# A minibinder on the helices and loops of PptA

The binder covered a mostly helical surface on the bacterial phenylpyruvate tautomerase PptA, where small and nonpolar side chains lie among polar ones, bordered by loops. Nothing here was measured: the structures were modelled, and every effect on binding is a computational judgment of the predicted interface.

Target sequence: MPLARIETRRVWAPEQVQAIIEAIYQAQREALKVPEDDRQIRFYSLPPEHFHVPPGKSENYTLVEITLFAGRSVDAKRALYSAIVRNLGALGIAANDVLVVVHEAPLENWGIRGGQAACDVELGFRLDV

Starting binder, 75 residues: SEHTEFIKKLQRGDKEIKAFYDKQYDRYFLLLYDENGRVGAAGSVDAKGKSDEEVIKLQEKVADQVYEYYLELNQ

This is the structural model for those sequences.
């Protein structure tokens, strides 16, 4: 159950926002084997004066923060980063303008299904891939 | 939006791919729509420095790639 937050330094058109969201979602499906429609993605545009970046970054700079259940392999994370960069590259966002950060939380730190700890419920998918 | 314009539809199998032109960045965005009307895959073509013929050929190529990627993830 990944949670993604996308922050950009420019205003994208509605169609482009949908394409960027889909790029992240498809990367999650490919790398993490996320079930269809397990889509929890928030998109935010920030003005450049509120979104400072290191030298060499463009107006297309895109920060992707993804919160995961703990236990994903390093290989799955590598695949996730690579797929995100590839998919955003297909939309004209250069690799140098993409930063991905993963936050992991153990199952007991997730309140799901009406207030249950994730460690106390049966999950329908594998976490160790 | 003020800077994007719908251009055309490209059909791949039973899926519709819409091309939108972004005037600000001289780039075409190709969005595949699924049966629920949601974007299911996307790609783009950089038009800068390219002839109309080159752009049209790239649009067809990217549409194929977008469709293939969509199929891989939804089979």
């Amino acid at each position: 159950m990944p949670l993604a937050r996308i922050e950009t330094r420019r205003v994208w058109a509605p169609e482009q926002v949908q394409a960027i969201i889909e790029a992240i979602y498809q990367a999650q499906r490919e790398a993490l084997k996320v079930p269809e429609d397990d889509r929890q993605i928030r998109f935010y545009s920030l003005p450049p004066e509120h979104f400072h970046v290191p030298p060499g970054k463009s107006e297309n700079y895109t920060l992707v923060e993804i919160t995961l259940f703990a236990g994903r392999s390093v290989d799955a994370k590598r695949a996730l980063y690579s797929a995100i960069v590839r998919n955003l590259g297909a939309l004209g966002i250069a690799a140098n303008d993409v930063l991905v950060v993963v936050h992991e939380a153990p199952l007991e730190n997730w309140g799901i299904r009406g207030g249950q700890a994730a460690c106390d419920v049966e999950l329908g998918f594998r976490l160790d891939v | 939006s003020e800077h994007t314009e719908f251009i055309k539809k490209l059909q791949r199998g039973d899926k519709e791919i819409k091309a939108f032109y972004d005037k600000q960045y001289d780039r075409y965005f190709l969005l595949l729509y699924d049966e629920n009307g949601r974007v299911g895959a996307a790609g783009s073509v950089d038009a800068k420095g390219k002839s109309d013929e080159e752009v049209i050929k790239l649009q067809e190529k990217v549409a194929d790639q977008v469709y293939e990627y969509y199929l891989e993830l939804n089979q």

At the start, the binder's strands lay across the target helix bearing Glu15, Gln16 and Ala19 and reached Ala90 and Leu91 on another helix. The binder's Asp22 formed a salt bridge with the target's Arg10, while its own helix met the target around Gln26 and Glu30. Each variant was built on the running best and compared with it.

## Arg27 to His and Ser44 to Trp

This variant came out far behind in the prediction and could not be placed reliably. On the binder's third strand, Arg27 had rested against the target's Gly92. On the fourth, Ser44 had hydrogen-bonded to the backbone of target Ala90 and touched Leu91. Tryptophan may be too bulky for so close an approach, though histidine's shorter reach could also have mattered.

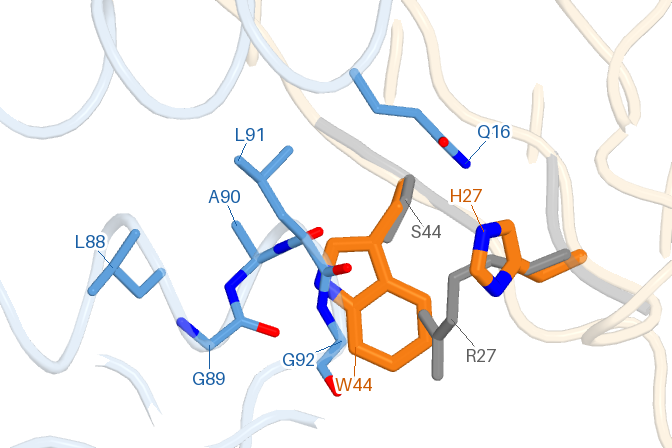
Ser44 to Trp and Arg27 to His, overlaid on the earlier pose near Ala90, Leu91 and Gly92, with old side chains gray, new ones orange and target residues blue. Only one of the repeated predictions is pictured each time, with dashes for its possible hydrogen bonds; the description keeps to bonds found in a majority of the models.

## Phe29 to Tyr and Ala42 to Lys

The prediction put this pair far behind, with no trustworthy arrangement of the chains. The binder's Phe29, on the third strand, had contacted target Gln16 and Leu91, and Ala42, on the fourth, had faced target Ala19. A hydroxyl or a charge is costly to bury without a partner, which may apply to either substitution.

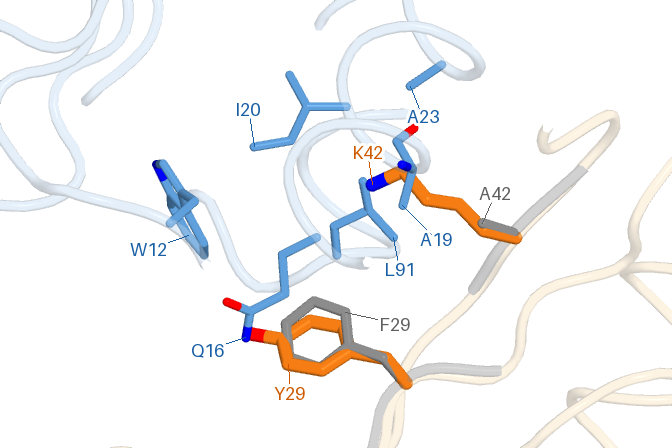
Ala42 to Lys and Phe29 to Tyr, overlaid on the earlier pose near target Gln16, Ala19 and Leu91.

## Phe29 to Leu and Ser44 to Ala

These smaller side chains came out far behind in the prediction, and the binder's placement became uncertain. Both original residues had touched the target's Leu91. Leucine offers less surface than phenylalanine, and alanine lacks serine's hydroxyl, so reduced packing or weaker hydrogen bonding near target Ala90 could be responsible.

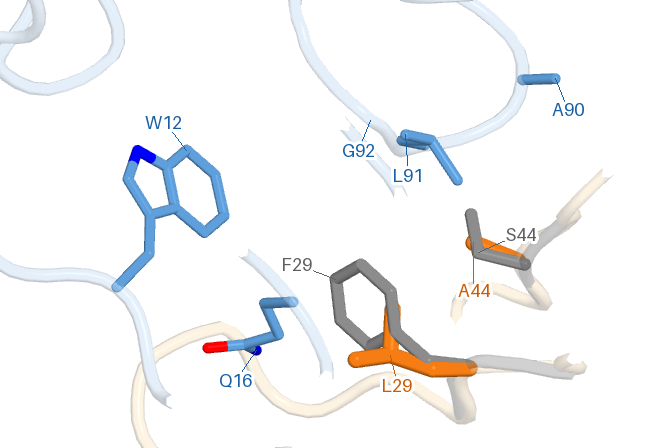
Ser44 to Ala and Phe29 to Leu, overlaid on the earlier pose near target Gln16, Ala90 and Leu91.

## Phe20 to Tyr and Phe29 to Ser

The variant fell far behind in the prediction, without a dependable model of the complex. The binder's Phe20, on the second strand, had lain against target Glu15. Tyrosine kept that ring, whereas serine removed the one beside target Gln16 and Leu91, the more drastic change and the likelier cause.

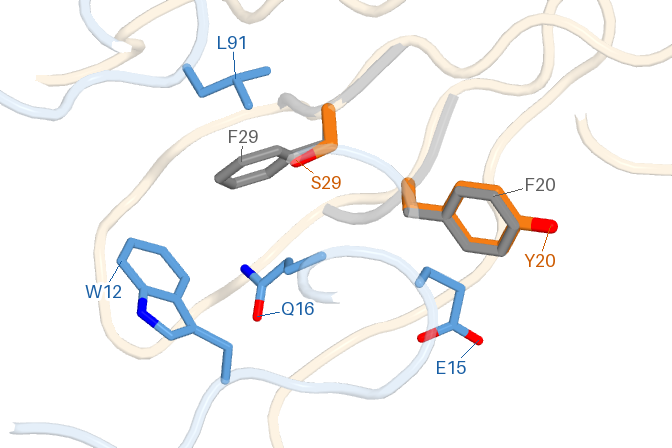
Phe29 to Ser and Phe20 to Tyr, overlaid on the earlier pose near target Glu15, Gln16 and Leu91.

## His3 to Leu, Thr4 to Val and Tyr69 to Ala

This variant came out ahead in the prediction and became the running best, carrying all three substitutions forward. In the binder's N-terminal loop, His3 had made no lasting contact, but Leu3 settled against target Val11 and Ala13. Val4 kept threonine's contact with Ala13 and added Gln16, while binder Ser1 gained a backbone hydrogen bond with target Glu15.

On the binder's helix, Ala69 gave up tyrosine's packing against target Gln26 and Asn87 and its hydrogen bonds to Glu30, Arg86 and Asn87. Binder Leu73 also lost its contact with target Glu30, and Asn74 its bond to target Arg29. New nonpolar packing may have outweighed these losses, since exposed hydrogen bonds compete with water, but no substitution was tested alone.

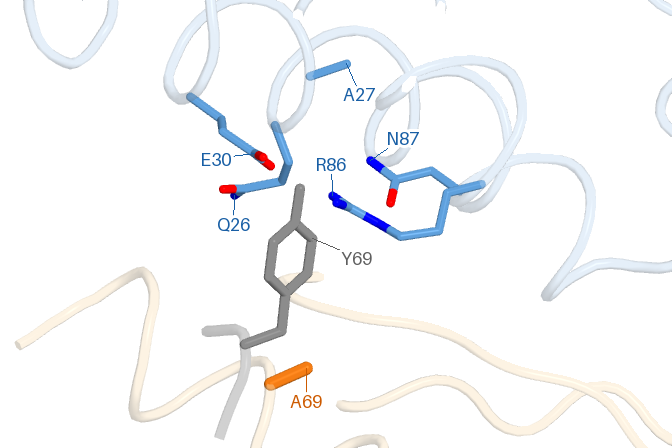
Tyr69 to Ala beside target Gln26, Glu30, Arg86 and Asn87.

## Phe29 to Trp and Ala42 to Phe

The pair came out ahead in the prediction, and both joined the running best. Trp29 retained the contacts with target Gln16 and Leu91 and extended to Trp12, Ala19 and Ile20. Where Ala42 had met only Ala19, Phe42 spread over target Glu22, Ala23, Gln26, Asn87, Ala90 and Leu91. Binder Leu3 also reached target Trp12, although Ser1 lost its hydrogen bond.

Both rings thus spanned the two target helices. Small residues such as the target's Ala19 and Ala23 plausibly leave room that broad aromatic side chains can fill, though the credit belongs to the pair.

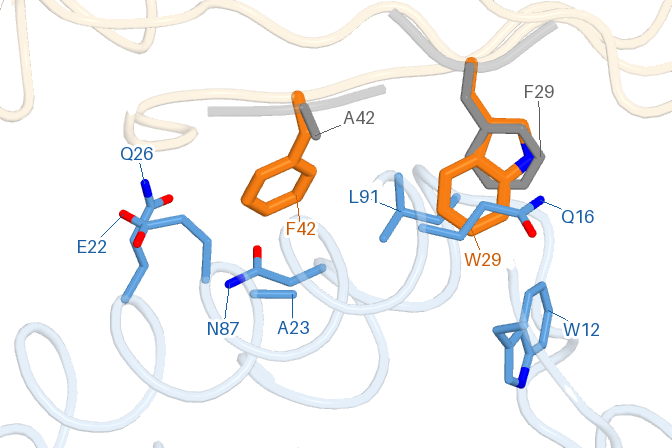
Ala42 to Phe and Phe29 to Trp among target Trp12, Gln16, Ala23, Gln26 and Leu91.

## Leu3 to Asp and Leu31 to Val

In the prediction this variant came out far behind, and the binder adopted a different pose. Leu3 had covered target Val11, Trp12 and Ala13, whereas Asp3 only grazed Arg86. On the third strand, Leu31 had met target Glu15 and Ala19, but Val31 lay against Leu91. A charge at a nonpolar patch, or a shorter strand residue, may have undermined the original fit.

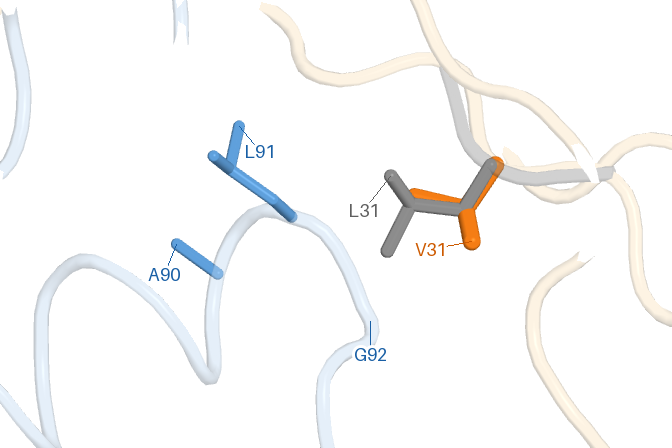
Leu31 to Val near target Ala90, Leu91 and Gly92, with the old binder overlaid on the new pose.

## Trp29 to Tyr, Leu31 to Tyr and Phe42 to Pro

No credible pose emerged for this variant, which finished far behind in the prediction. It replaced both rings around the target's Leu91 and enlarged the side chain facing Glu15 and Ala19. Proline also lacks a backbone amide hydrogen and could have disrupted the binder's fourth strand.

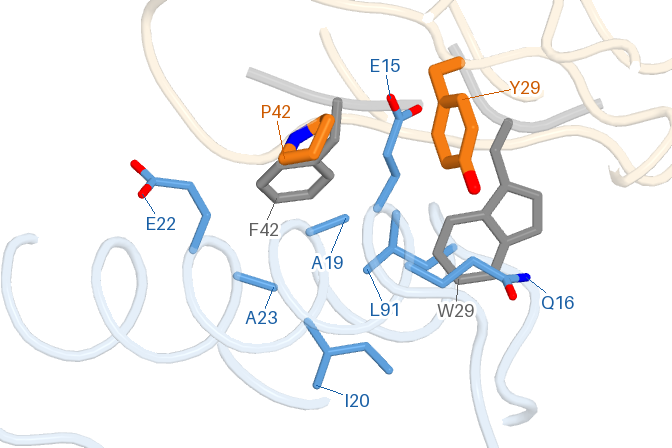
Phe42 to Pro and Trp29 to Tyr near target Gln16, Ala19, Ala23 and Leu91.

## Val4 to His and Trp29 to Leu

Here the prediction left the variant far behind and its docking unresolved. Histidine put a larger, polar ring where Val4 had met target Ala13 and Gln16. Leucine probably could not match tryptophan's span from target Trp12 to Leu91.

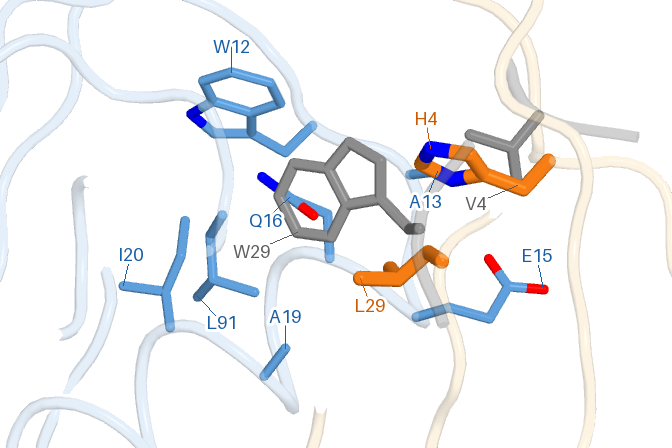
Trp29 to Leu and Val4 to His near target Trp12, Ala13, Gln16 and Leu91.

## Arg38 to Lys, Phe42 to Tyr and Ser44 to Ile

This combination came out far behind in the prediction. The binder's loop residue Arg38 had touched target Arg39 despite their like charges, and Lys38 made no persistent contact. Tyr42 kept target Glu22, Ala23 and Leu91 but lost Gln26, Asn87 and Ala90. Ile44 still met Leu91 but lost the hydrogen bonds to Ala90.

Farther away, binder Asp22 lost its salt bridge to target Arg10, and binder Tyr25 its packing against target Glu59 and Asn60. A poorer fit near Ala90 may have spread across the interface.

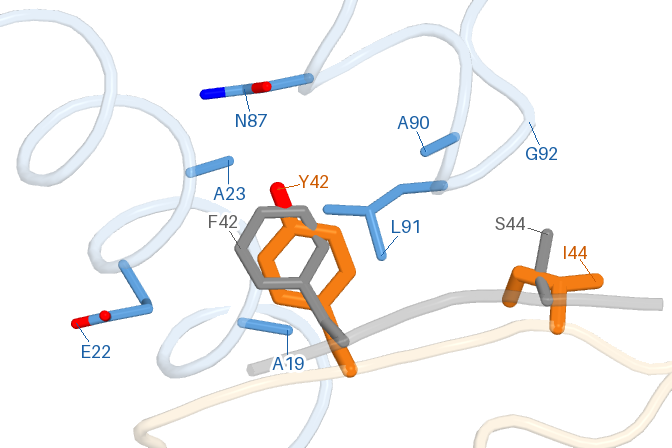
Phe42 to Tyr and Ser44 to Ile near target Glu22, Ala23, Ala90 and Leu91.

## Tyr25 to Asn and Trp29 to Leu

The prediction placed these substitutions far behind. The binder's loop residue Tyr25 had lain against target Arg10, Glu59 and Asn60, hydrogen-bonding to the last two, while Asn25 kept only a bond to Asn60. Of tryptophan's partners, Leu29 retained just Gln16.

Binder Gln24 gained a hydrogen bond to target Arg10, but the Asp22 salt bridge disappeared, and binder Leu31 and Ser44 lost their packing with target Ala19 and Leu91, respectively. Removing the rings apparently loosened their neighbors too.

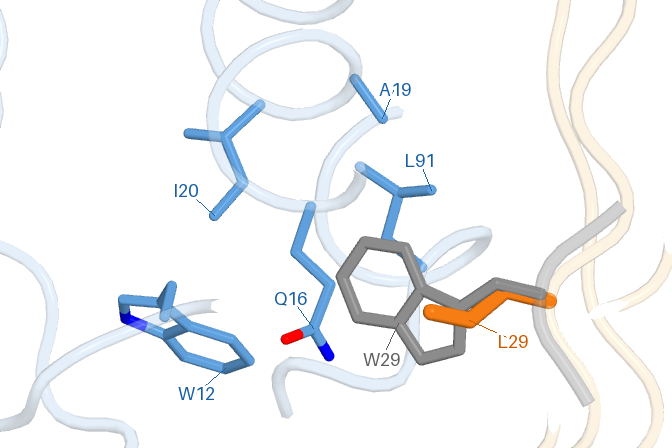
Trp29 to Leu near target Trp12, Gln16, Ala19, Ile20 and Leu91.

## Phe20 to Tyr, Tyr25 to Arg and Trp29 to Val

This variant landed far behind in the prediction, with no reliable placement. Valine removed most of the bulk that had reached target Trp12 and Ile20, and arginine put a positive charge where tyrosine had touched target Arg10. Either could explain the result, leaving the effect of the hydroxyl near target Glu15 unknown.

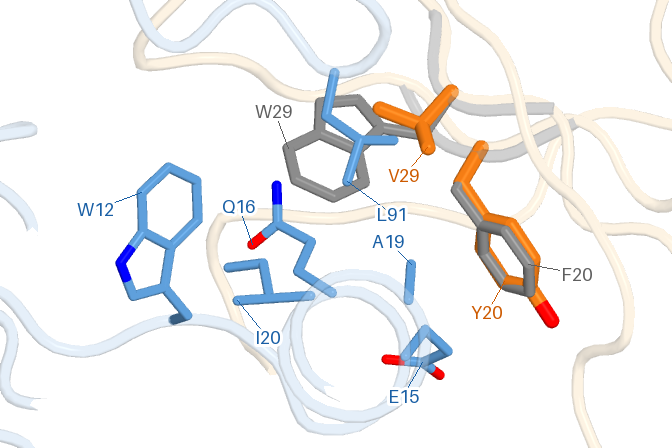
Trp29 to Val and Phe20 to Tyr, overlaid on the earlier pose near target Trp12, Glu15, Ile20 and Leu91.

## Val4 to Thr, Arg27 to His and Val39 to Arg

Together these came out far behind in the prediction, and the binder's position was unclear. Threonine restored the starting residue beside target Ala13, and histidine shortened the side chain at target Gly92. The binder's loop residue Val39 had fitted against target Gln18 and Glu22. Arginine might have paired with that glutamate, but may instead have been too large.

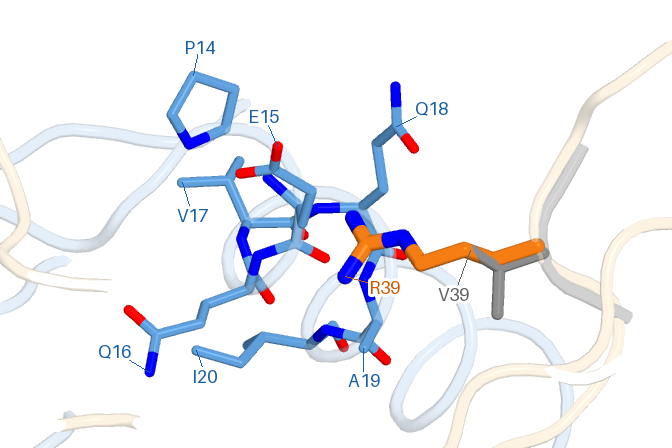
Val39 to Arg, overlaid on the earlier pose near target Glu15, Gln18 and Ala19.

## Leu3 to Tyr, Phe20 to Glu and Arg27 to Ser

The variant trailed far behind in the prediction and yielded no convincing complex. Glutamate replaced a ring next to the target's Glu15, inviting charge repulsion. Tyrosine could also have crowded target Val11 and Trp12, and serine may not have reached Gly92.

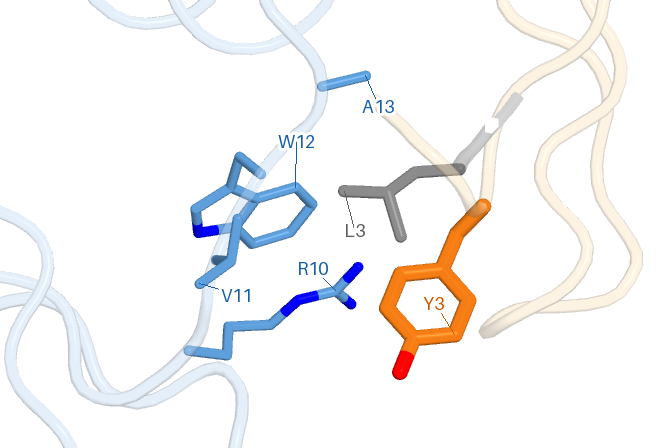
Leu3 to Tyr, overlaid on the earlier pose near target Val11, Trp12 and Ala13.

## Asp22 to Tyr, Arg27 to Gln and Gly43 to Val

With its pose left in doubt, this variant came out far behind in the prediction. On the second strand, tyrosine removed the carboxylate that had paired with target Arg10 and hydrogen-bonded to Gln16. Glutamine removed the charge near target Gly92. Gly43, on the fourth strand, had only brushed target Ala90 and Leu91, but valine may not have fitted there.

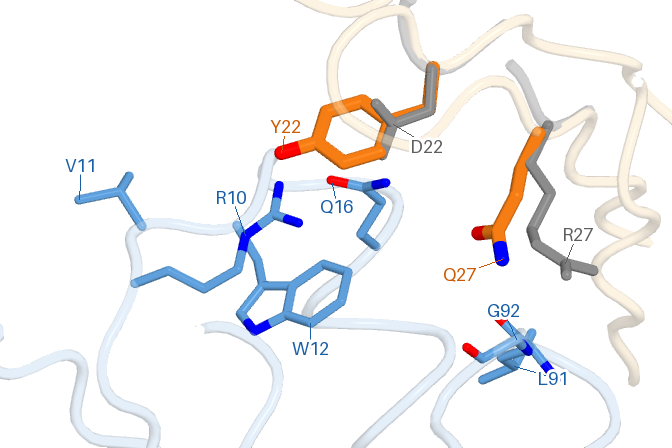
Asp22 to Tyr and Arg27 to Gln, overlaid on the earlier pose near target Arg10, Gln16 and Gly92.

## Val4 to Glu, Val39 to Leu and Phe42 to Ala

The prediction set this variant far behind, and its pose shifted. Leu39 added target Ala19 to valine's contacts with Gln18 and Glu22, but Ala42 merely skimmed Ala19 and Leu91. Glu4 held no stable contact, binder Leu3 lost target Val11 and Trp12, and Ser1 lost target Pro14. Both the missing ring and the charge in the N-terminal loop are plausible causes.

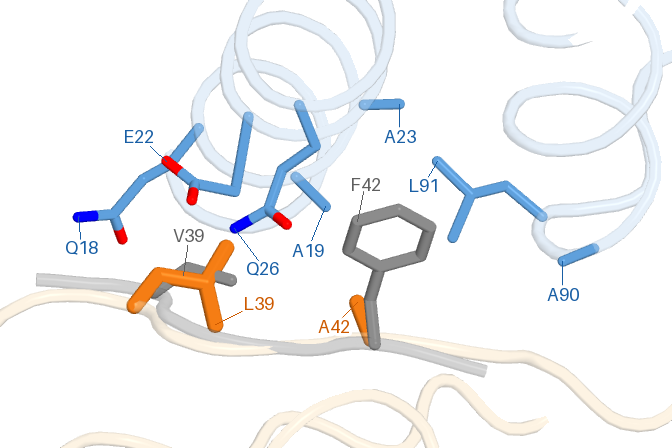
Phe42 to Ala and Val39 to Leu near target Gln18, Ala19, Glu22 and Leu91.

## Asp22 to Glu and Tyr25 to Phe

This pair came out about level in the prediction and was not carried forward. Glu22 preserved the salt bridge to target Arg10 and the hydrogen bond to Gln16. Phe25 still lay against target Glu59 and Asn60, though without hydrogen bonds or the Arg10 contact, and binder Ser1 lost target Pro14. The charge and the ring appeared to matter more than the acid's length or the hydroxyl.

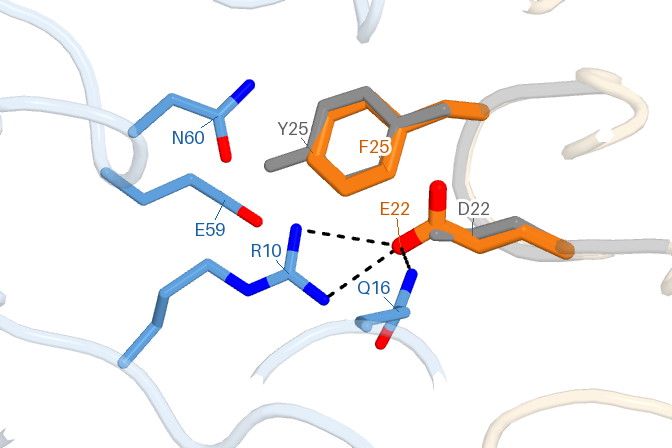
Tyr25 to Phe and Asp22 to Glu beside target Arg10, Gln16, Glu59 and Asn60.

## Phe20 to Ile and Arg38 to Tyr

These substitutions came out far behind in the prediction, leaving no dependable pose. Isoleucine replaced the flat ring against target Glu15, while tyrosine removed the like charge beside target Arg39. Relieving that repulsion might have been expected to help, and the old contacts do not explain so large a setback.

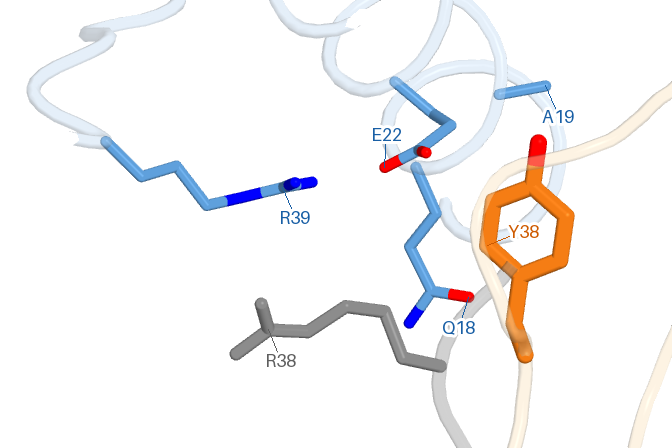
Arg38 to Tyr, overlaid on the earlier pose near target Gln18, Glu22 and Arg39.

## What the target wants from a binder

The best design overall combined His3 to Leu, Thr4 to Val, Phe29 to Trp, Ala42 to Phe and Tyr69 to Ala. It came out far ahead of the start in the prediction, with a confidently modelled interface.

Final binder: SELVEFIKKLQRGDKEIKAFYDKQYDRYWLLLYDENGRVGAFGSVDAKGKSDEEVIKLQEKVADQVYEAYLELNQ

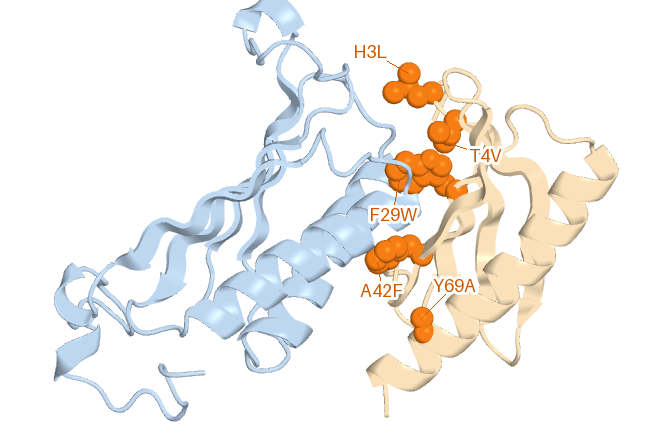
The final complex, with the target pale blue, the binder pale orange and side chains that differ from the start shown as orange spheres.

The predictions favor large aromatic side chains spanning the target's helices around Ala19, Ala23 and Leu91, supplied by binder Trp29 and Phe42. They also favor aliphatic residues at binder positions 3 and 4, against the target's Val11 to Ala13 loop. At the rim, they accept either acid at binder position 22 opposite target Arg10, with tyrosine or phenylalanine at 25. The hydrogen bonds of binder Tyr69 appeared dispensable.

Because substitutions always came in groups, the cautions are inferences. The predictions favor keeping the binder's Ser44 against target Ala90, along with Phe20, Arg27 and Leu31. They argue against acids at binder positions 3, 4 and 20, bulk at 43 and 44, and smaller or more polar replacements for Trp29 and Phe42.